# Shaping a minibinder for an HPt domain

A histidine stood on one helix of our target, just ahead of a run of small residues: glycine, alanines and cysteines. The target was an HPt domain-containing protein from Legionellales, possibly just one domain of it, and the binder was a 93-residue miniprotein.

The target sequence: MSHTKPPIDWSHCLQRCNNNATLAHDLLNMLAKELPQNKLAIQQAQKESSNANLQQHIHKLHGACACCGADSLQRMLAQLENKLSQQQTLSQQTINALLDEIDRTLLAIQTTSYLSAAS

The starting binder: MSKKEILKAIREVADKAIEAYEQGKSITYEDFKEALREKSPEAAELFEEFKALMRRRYKENDGIDESDDDIFDFPSAPFILLFLKYAEELAER

Structure prediction before any mutation:
């Protein structure tokens, strides 16, 4: 494969939903509604230098992504939670990469919604 | 309570929580569990069982050590919808 994996693995989403495409679509749309709020909360925690709030928001988003098959974002969040559990701080570069992946995931959900409706 | 009554309780609470999420609100784990318990203690117990199941499946599929990480201690809208579908499948048996 010559491309970065897409943020949304539709076959994984379907698998979690026992091949119920309507349910899988609904889960992704619900995630998409949360992503802007999560992004703002992470940005605010960064501005406040609040590692506790940052960890809380990452943790909440991690659980949501795990439900939906947003595999790329979910994997990044798992790695960040591992760093936080080891009491490491997240660099601004790492936070910016997280915010970018949130944006990429949101765009992909909008695209997946079109593909799901076409199937 | 019968399976049908438990499912009705779950559906009512889940639908309301999902409607709140669609309005930009959210619900805490404890508030969701208490809303379930108020209608059906069995529904609240089933919610705990579902969370344990999801934690086990997530650990098995992703290899994440869950000793300190309960990533399902916040009931996102996707998590709530999956719980409702889990309850529906159980009631169909």
């Amino acid at each position: 494969m010559s491309h970065t994996k897409p943020p949304i693995d539709w076959s994984h989403c379907l698998q979690r939903c026992n091949n119920n495409a309507t349910l899988a679509h609904d889960l992704l749309n619900m995630l998409a509604k949360e992503l802007p709020q999560n992004k703002l909360a992470i940005q605010q925690a960064q501005k406040e230098s609040s590692n506790a709030n940052l960890q809380q928001h990452i943790h909440k988003l991690h659980g949501a992504c795990a439900c939906c098959g947003a595999d790329s974002l979910q994997r990044m969040l798992a790695q960040l939670e591992n760093k936080l559990s080891q009491q490491q701080t997240l660099s601004q570069q790492t936070i910016n990469a997280l915010l970018d992946e949130i944006d990429r995931t949101l765009l992909a959900i909008q695209t997946t919604s079109y593909l799901s409706a076409a199937s | 309570m019968s399976k049908k009554e438990i499912l009705k309780a779950i559906r009512e609470v889940a639908d309301k929580a999902i409607e709140a999420y669609e309005q930009g609100k959210s619900i805490t784990y404890e508030d969701f569990k208490e809303a379930l318990r108020e209608k059906s203690p069995e529904a609240a117990e089933l919610f705990e069982e579902f969370k344990a199941l999801m934690r086990r499946r997530y650990k098995e599929n992703d290899g994440i050590d869950e000793s300190d990480d309960d990533i399902f201690d916040f009931p996102s809208a996707p998590f709530i919808l999956l719980f409702l579908k889990y309850a529906e499948e159980l009631a169909e048996r």

Every structure and outcome here came from computational prediction, judged where the two proteins meet, and none was measured.

## The binder's long loop and flanking helices

Our first design put methionine in place of Ile18 and glutamate in place of Ile71, and was predicted to bind far worse than the start. Binder Ile18 had rested against the target's Met30, and Ile71 against its His59, His62 and Gly63. A charge may have suited that snug patch poorly, but no reliable pose emerged to tell us.

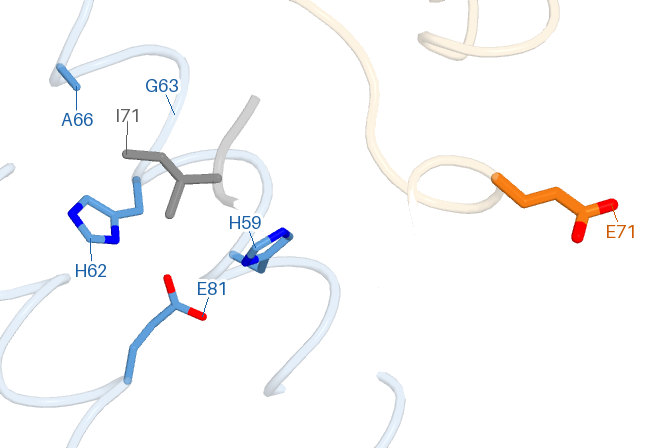
Glutamate in place of Ile71, overlaid on the earlier pose near target His59, His62 and Gly63, with the old side chain gray, the new orange and target residues blue. Dashes in these pictures mark polar contacts in a single prediction; a bond that most other predictions lack is treated as absent in the text.

Leucine in place of Tyr58, with serine in place of Asp70, came out behind in the prediction. The tyrosine had hydrogen-bonded to the target's His62 and lain against its Ala66 and Gln74; leucine only grazed target Arg16 and Ala66. Serine kept the backbone bond to target His59, so suspicion fell on position 58.

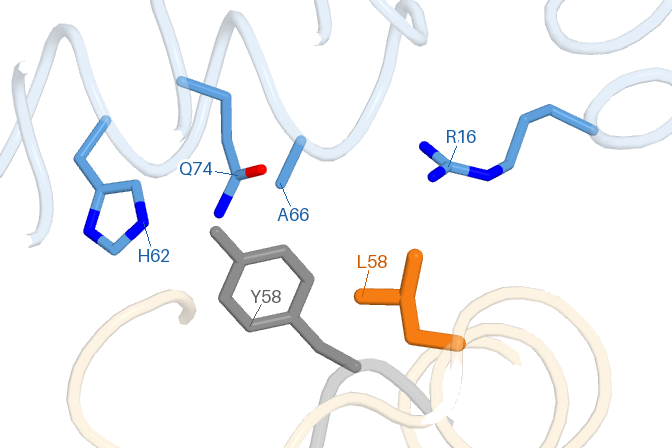
Leucine in place of Tyr58, with target Arg16, His62, Ala66 and Gln74.

Lysine in place of Glu22 and alanine in place of Glu89 were predicted to destabilize the complex severely. No dependable pose was found. The glutamates had merely brushed the target's Lys33 and Asn18, too little to explain the result.

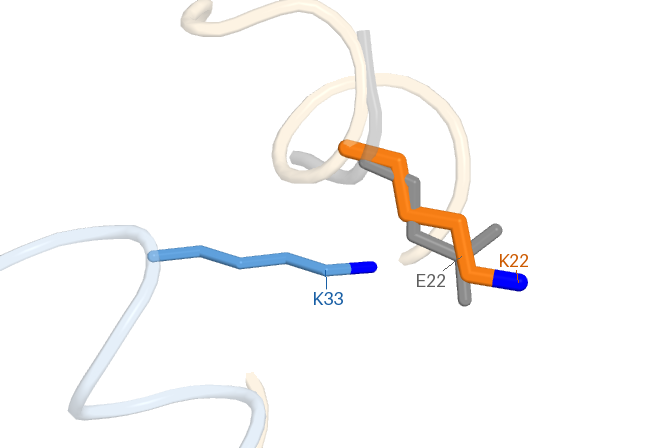
Lysine in place of Glu22, overlaid on the earlier pose beside target Lys33.

With glutamate in place of Asp62 and alanine in place of Asp70, the design was predicted to bind worse. The longer acid formed a salt bridge with target Arg16. But the pose shifted, binder Tyr58 left target His62 and Gln74, and position 70 lost its backbone bond to target His59.

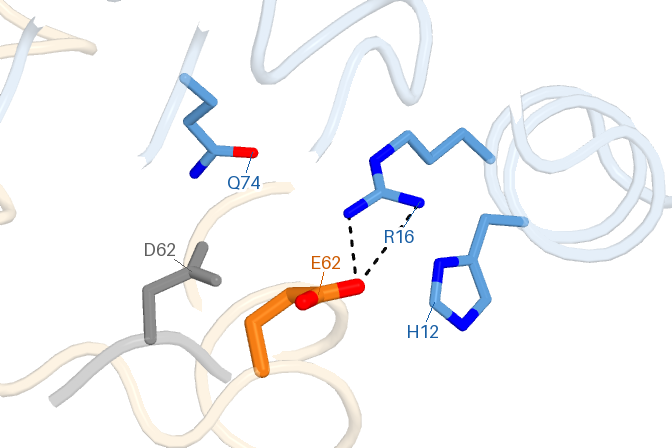
Glutamate in place of Asp62, with target His12, Arg16 and Gln74.

Phenylalanine in place of Ile64, together with glutamine in place of Ile71, fell far behind in the prediction, leaving no trustworthy pose. Ile64 had only skimmed target His62 and Ala78. Both polar replacements for Ile71 had now fared badly, suggesting a need for nonpolar packing, though neither came alone.

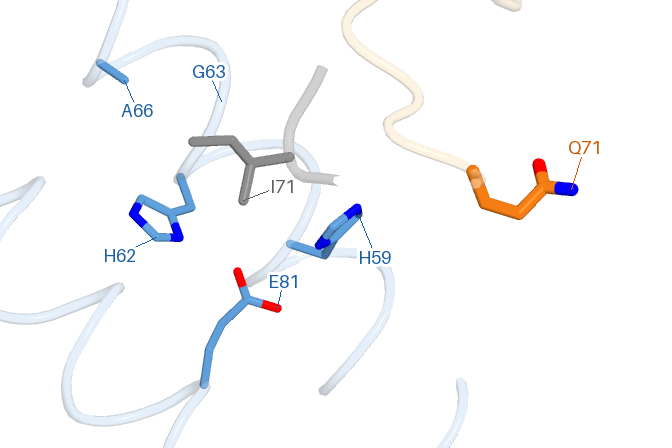
Glutamine in place of Ile71, overlaid on the earlier pose near target His59, His62 and Gly63.

Lysine in place of Ala52 and asparagine in place of Phe74 were predicted to weaken binding. Position 52 made no lasting contact either way. The phenylalanine had leaned on target Lys60, whose hydrocarbon stem can support a ring, while asparagine scarcely reached target His59.

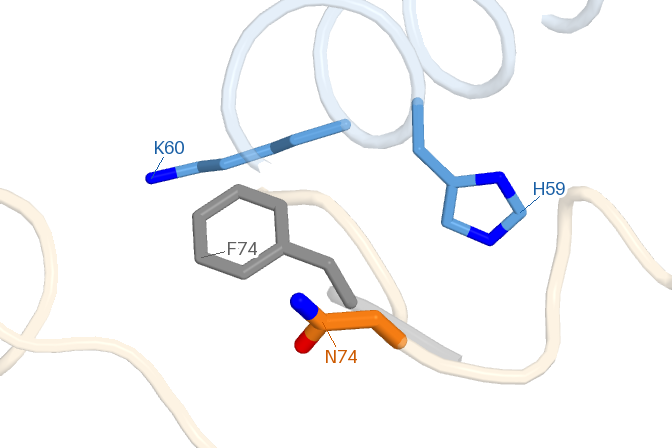
Asparagine in place of Phe74, with target His59 and Lys60.

## Around the target's Arg16 and His62

Still working from the start, we came to isoleucine in place of Tyr58 and threonine in place of Asn61, which were predicted to stabilize the complex greatly. Isoleucine gave up the bond to target His62 but nestled against target Arg16 and Ala66. Asparagine had hardly met that arginine; threonine hydrogen-bonded to it and pressed against both it and target His12. Binder Arg57 also gained a bond to the arginine's backbone. Surrounding this residue probably drove the gain, though the swaps could not be credited separately. Both were carried forward in the best design so far.

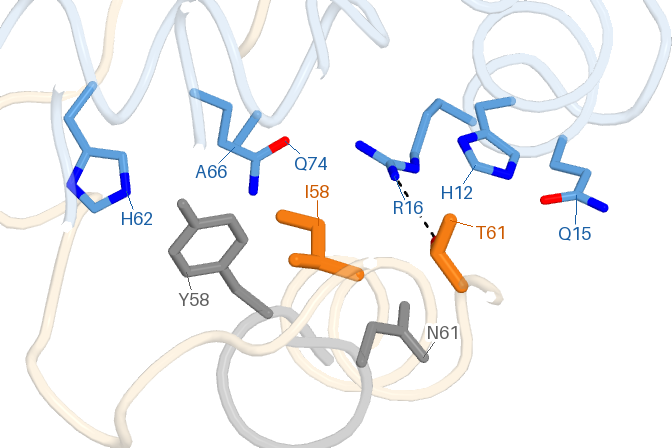
Isoleucine in place of Tyr58 and threonine in place of Asn61, with target His12, Arg16, His62 and Ala66.

Glutamine in place of Met54 and alanine in place of Glu66 were predicted to bind far worse, with no credible pose. Met54 had lain against target Arg16 and Cys67, while Glu66 had hydrogen-bonded to target His62 and Gln74, which alanine's methyl cannot do. Either loss could have mattered.

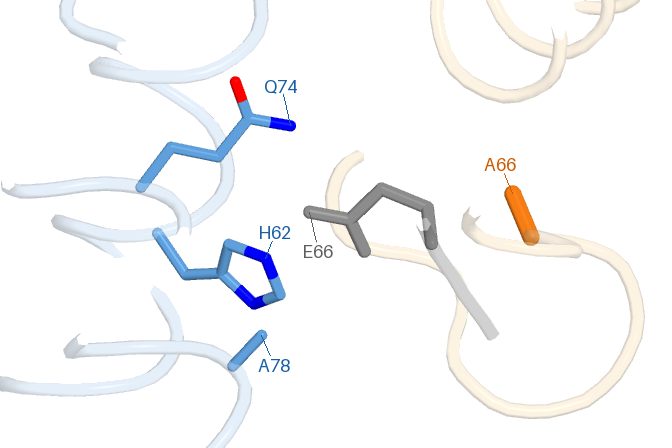
Alanine in place of Glu66, overlaid on the earlier pose near target His62, Gln74 and Ala78.

Methionine in place of Ile58, plus valine in place of Asp62, also trailed far behind in the prediction. Methionine kept isoleucine's partners, but valine lost the backbone bond to target His12, and neighboring loop residues let go of target Asp71 and Arg75. A branched, nonpolar residue may have disturbed the loop.

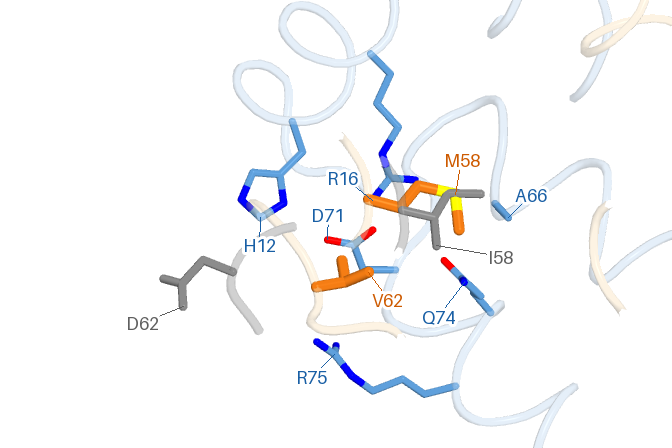
Methionine in place of Ile58 and valine in place of Asp62, with target His12, Arg16, Ala66, Asp71 and Arg75.

Glutamate in place of Asp62, this time with serine in place of Glu66, was predicted to destabilize the complex. The new glutamate bonded to target His12 and formed a salt bridge with target Arg75, but approached the like charge of target Asp71. Serine, apparently too short, lost the bonds to target His62 and Gln74.

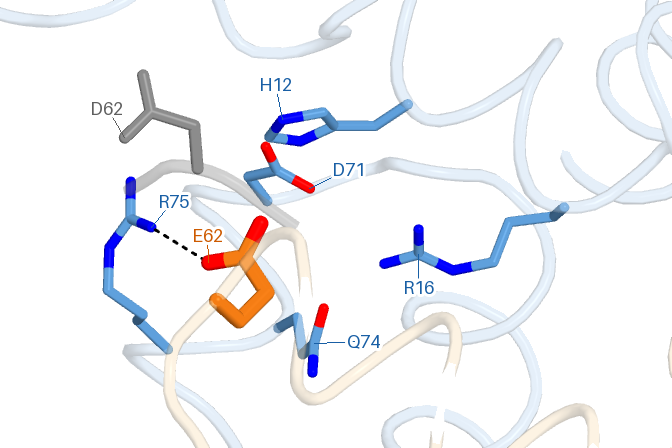
Glutamate in place of Asp62, with the old binder overlaid on the new pose near target His12, Asp71 and Arg75.

Lysine in place of Glu66 and tryptophan in place of Glu89 were predicted to bind much worse. Position 89 only brushed target Asn18, before and after. Lysine abandoned target His62 and Gln74, barely reaching target Ala78, so length without a hydrogen-bond acceptor seemed insufficient.

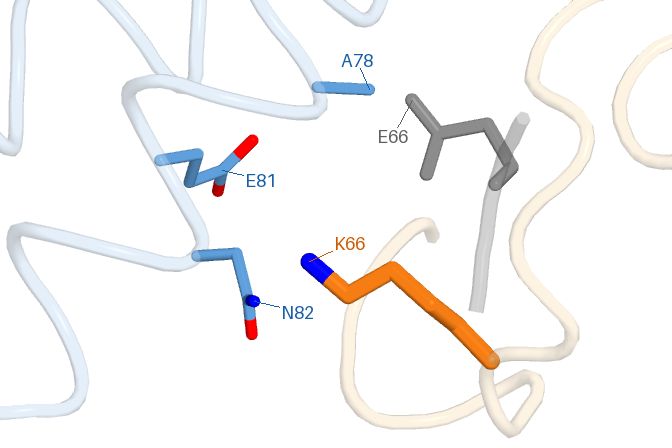
Lysine in place of Glu66, with the old binder overlaid on the new pose near target Ala78, Glu81 and Asn82.

Leucine in place of both Ile18 and Ile58 came out behind in the prediction. Position 18 still just grazed target Met30, and Leu58 retained isoleucine's partners. However, binder Met54 slipped off target Cys67 and binder Arg57 stopped packing against target Arg16. Perhaps isoleucine's branching positioned those neighbors better.

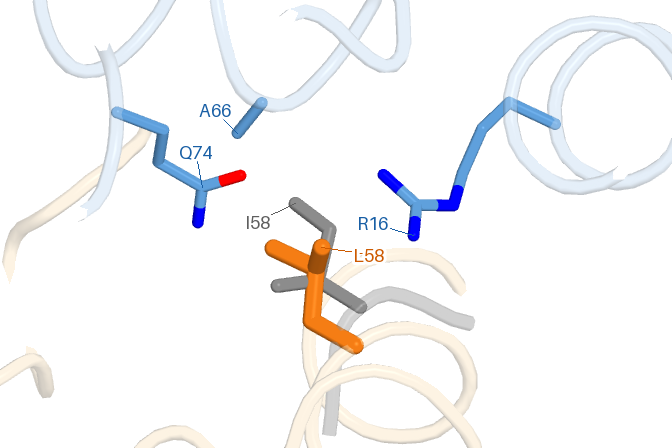
Leucine in place of Ile58, with target Arg16, Ala66 and Gln74.

## The binder's fourth helix and the loop before it

Leucine in place of Ile18, now paired with isoleucine in place of Pro78, was predicted to bind better. Leu18 made no steady contact. Proline had touched target Met30 and Cys68, whereas isoleucine reached across target Leu27, Met30 and Leu31. Fuller coverage of that greasy patch was the likelier explanation, although binder Glu89 also gained a hydrogen bond to target Asn18. With both swaps kept, this became the best design so far.

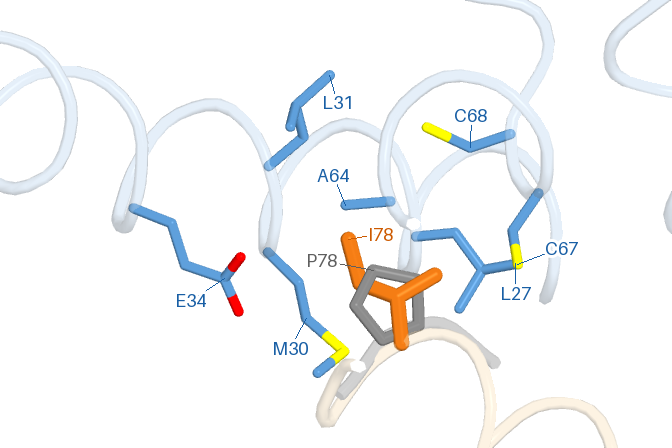
Isoleucine in place of Pro78, with target Leu27, Met30, Leu31 and Cys68.

Glutamine in place of Asp70 and lysine in place of Leu81 lost ground in the prediction. Glutamine restored a backbone bond to target His59. Lysine lay against target Leu27 and Met30 as leucine had, but brought a charge to a nonpolar surface, a plausible cost. Binder Ile64 also lost its packing.

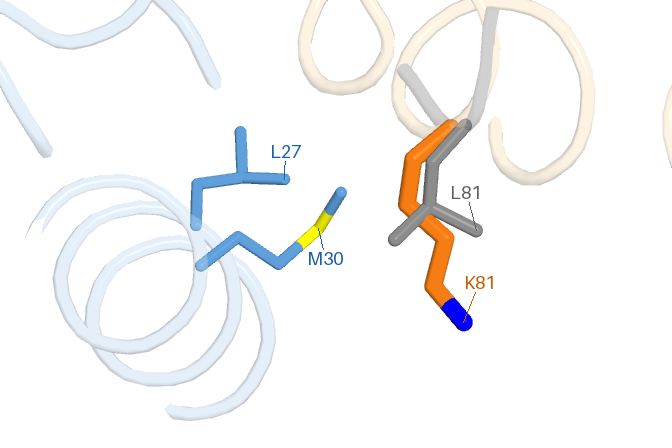
Lysine in place of Leu81, with target Leu27 and Met30.

Histidine in place of Tyr29, with asparagine in place of Phe74, was predicted to destabilize the complex sharply. Position 29 had no steady target contact either way. Asparagine again lost the ring's hold on target Lys60, and binder Asp73 stopped packing against target His59, suggesting the ring supported this stretch of loop.

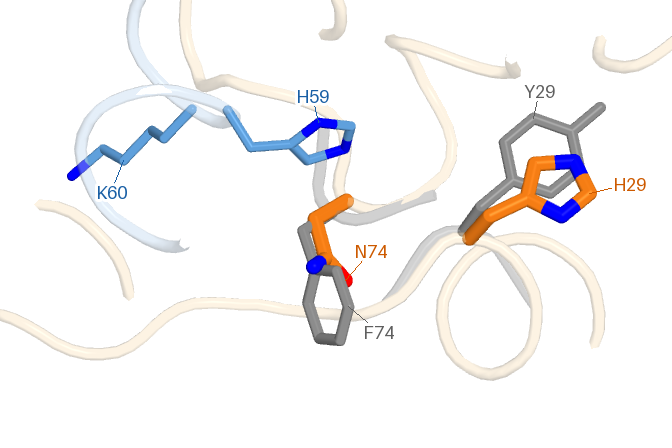
Histidine in place of Tyr29 and asparagine in place of Phe74, with target His59 and Lys60.

Proline in place of Ala77 and asparagine in place of Tyr86 left predicted binding essentially unchanged. Proline skimmed target Met30 and Glu34 just as alanine had, and position 86 formed no lasting contact. Neither swap was kept.

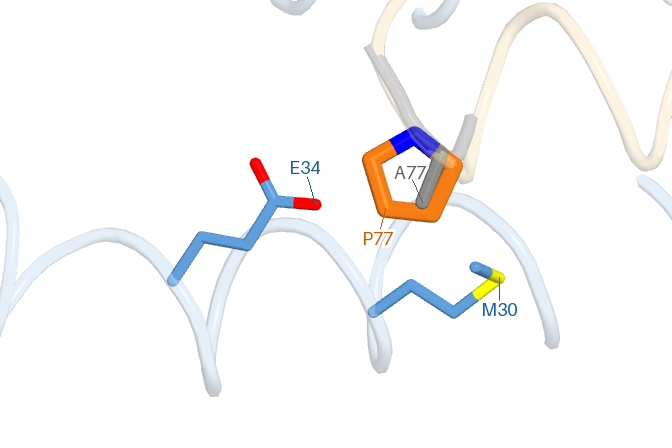
Proline in place of Ala77, with target Met30 and Glu34.

Leucine in place of Ile64 and tryptophan in place of Asp73 were predicted to bind far worse. Leucine held on to target Gln74 and Arg75 but lost target Asp71. Aspartate had hydrogen-bonded to target His59, while the bulky tryptophan found no steady partner, perhaps the greater loss.

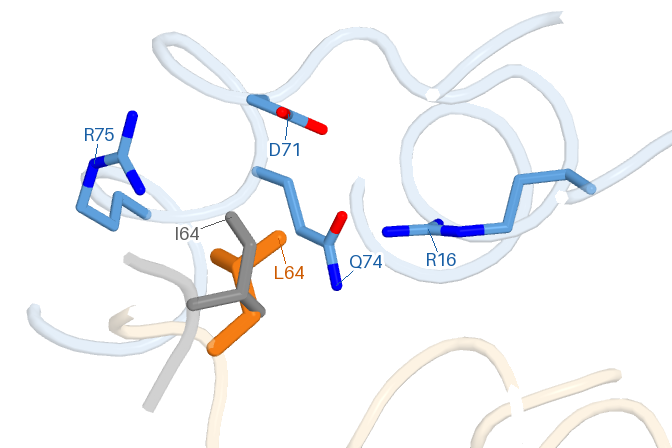
Leucine in place of Ile64, with target Arg16, Asp71, Gln74 and Arg75.

## The whole interface

The best design overall carried Leu18, Ile58, Thr61 and Ile78. It came out far ahead of the start in the prediction, with a confidently modelled interface.

Its sequence: MSKKEILKAIREVADKALEAYEQGKSITYEDFKEALREKSPEAAELFEEFKALMRRRIKETDGIDESDDDIFDFPSAIFILLFLKYAEELAER

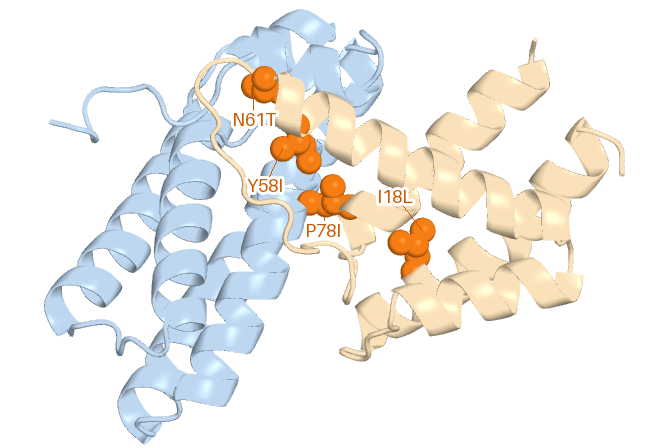
The final complex, with the target pale blue, the binder pale orange and the side chains that differ from the start as orange spheres.

So what did this target want? Since swaps came in pairs, the lessons for single positions remained inferences. Around the target's Arg16, the predictions favored compact, branched Ile58 and Thr61, supported by Met54 and Arg57. On the target's Leu27 and Met30 patch, they favored nonpolar Ile78 and Leu81.

In the binder's loop, they favored acids able to accept hydrogen bonds: Glu66 for target His62 and Gln74, and Asp73 for target His59. Around those, they preferred nonpolar Ile64 and Ile71, and the Phe74 ring against target Lys60.

They disfavored polar side chains at these packing positions, shortening or reversing the charge of Glu66, and replacing Asp62, even when glutamate there offered a new salt bridge.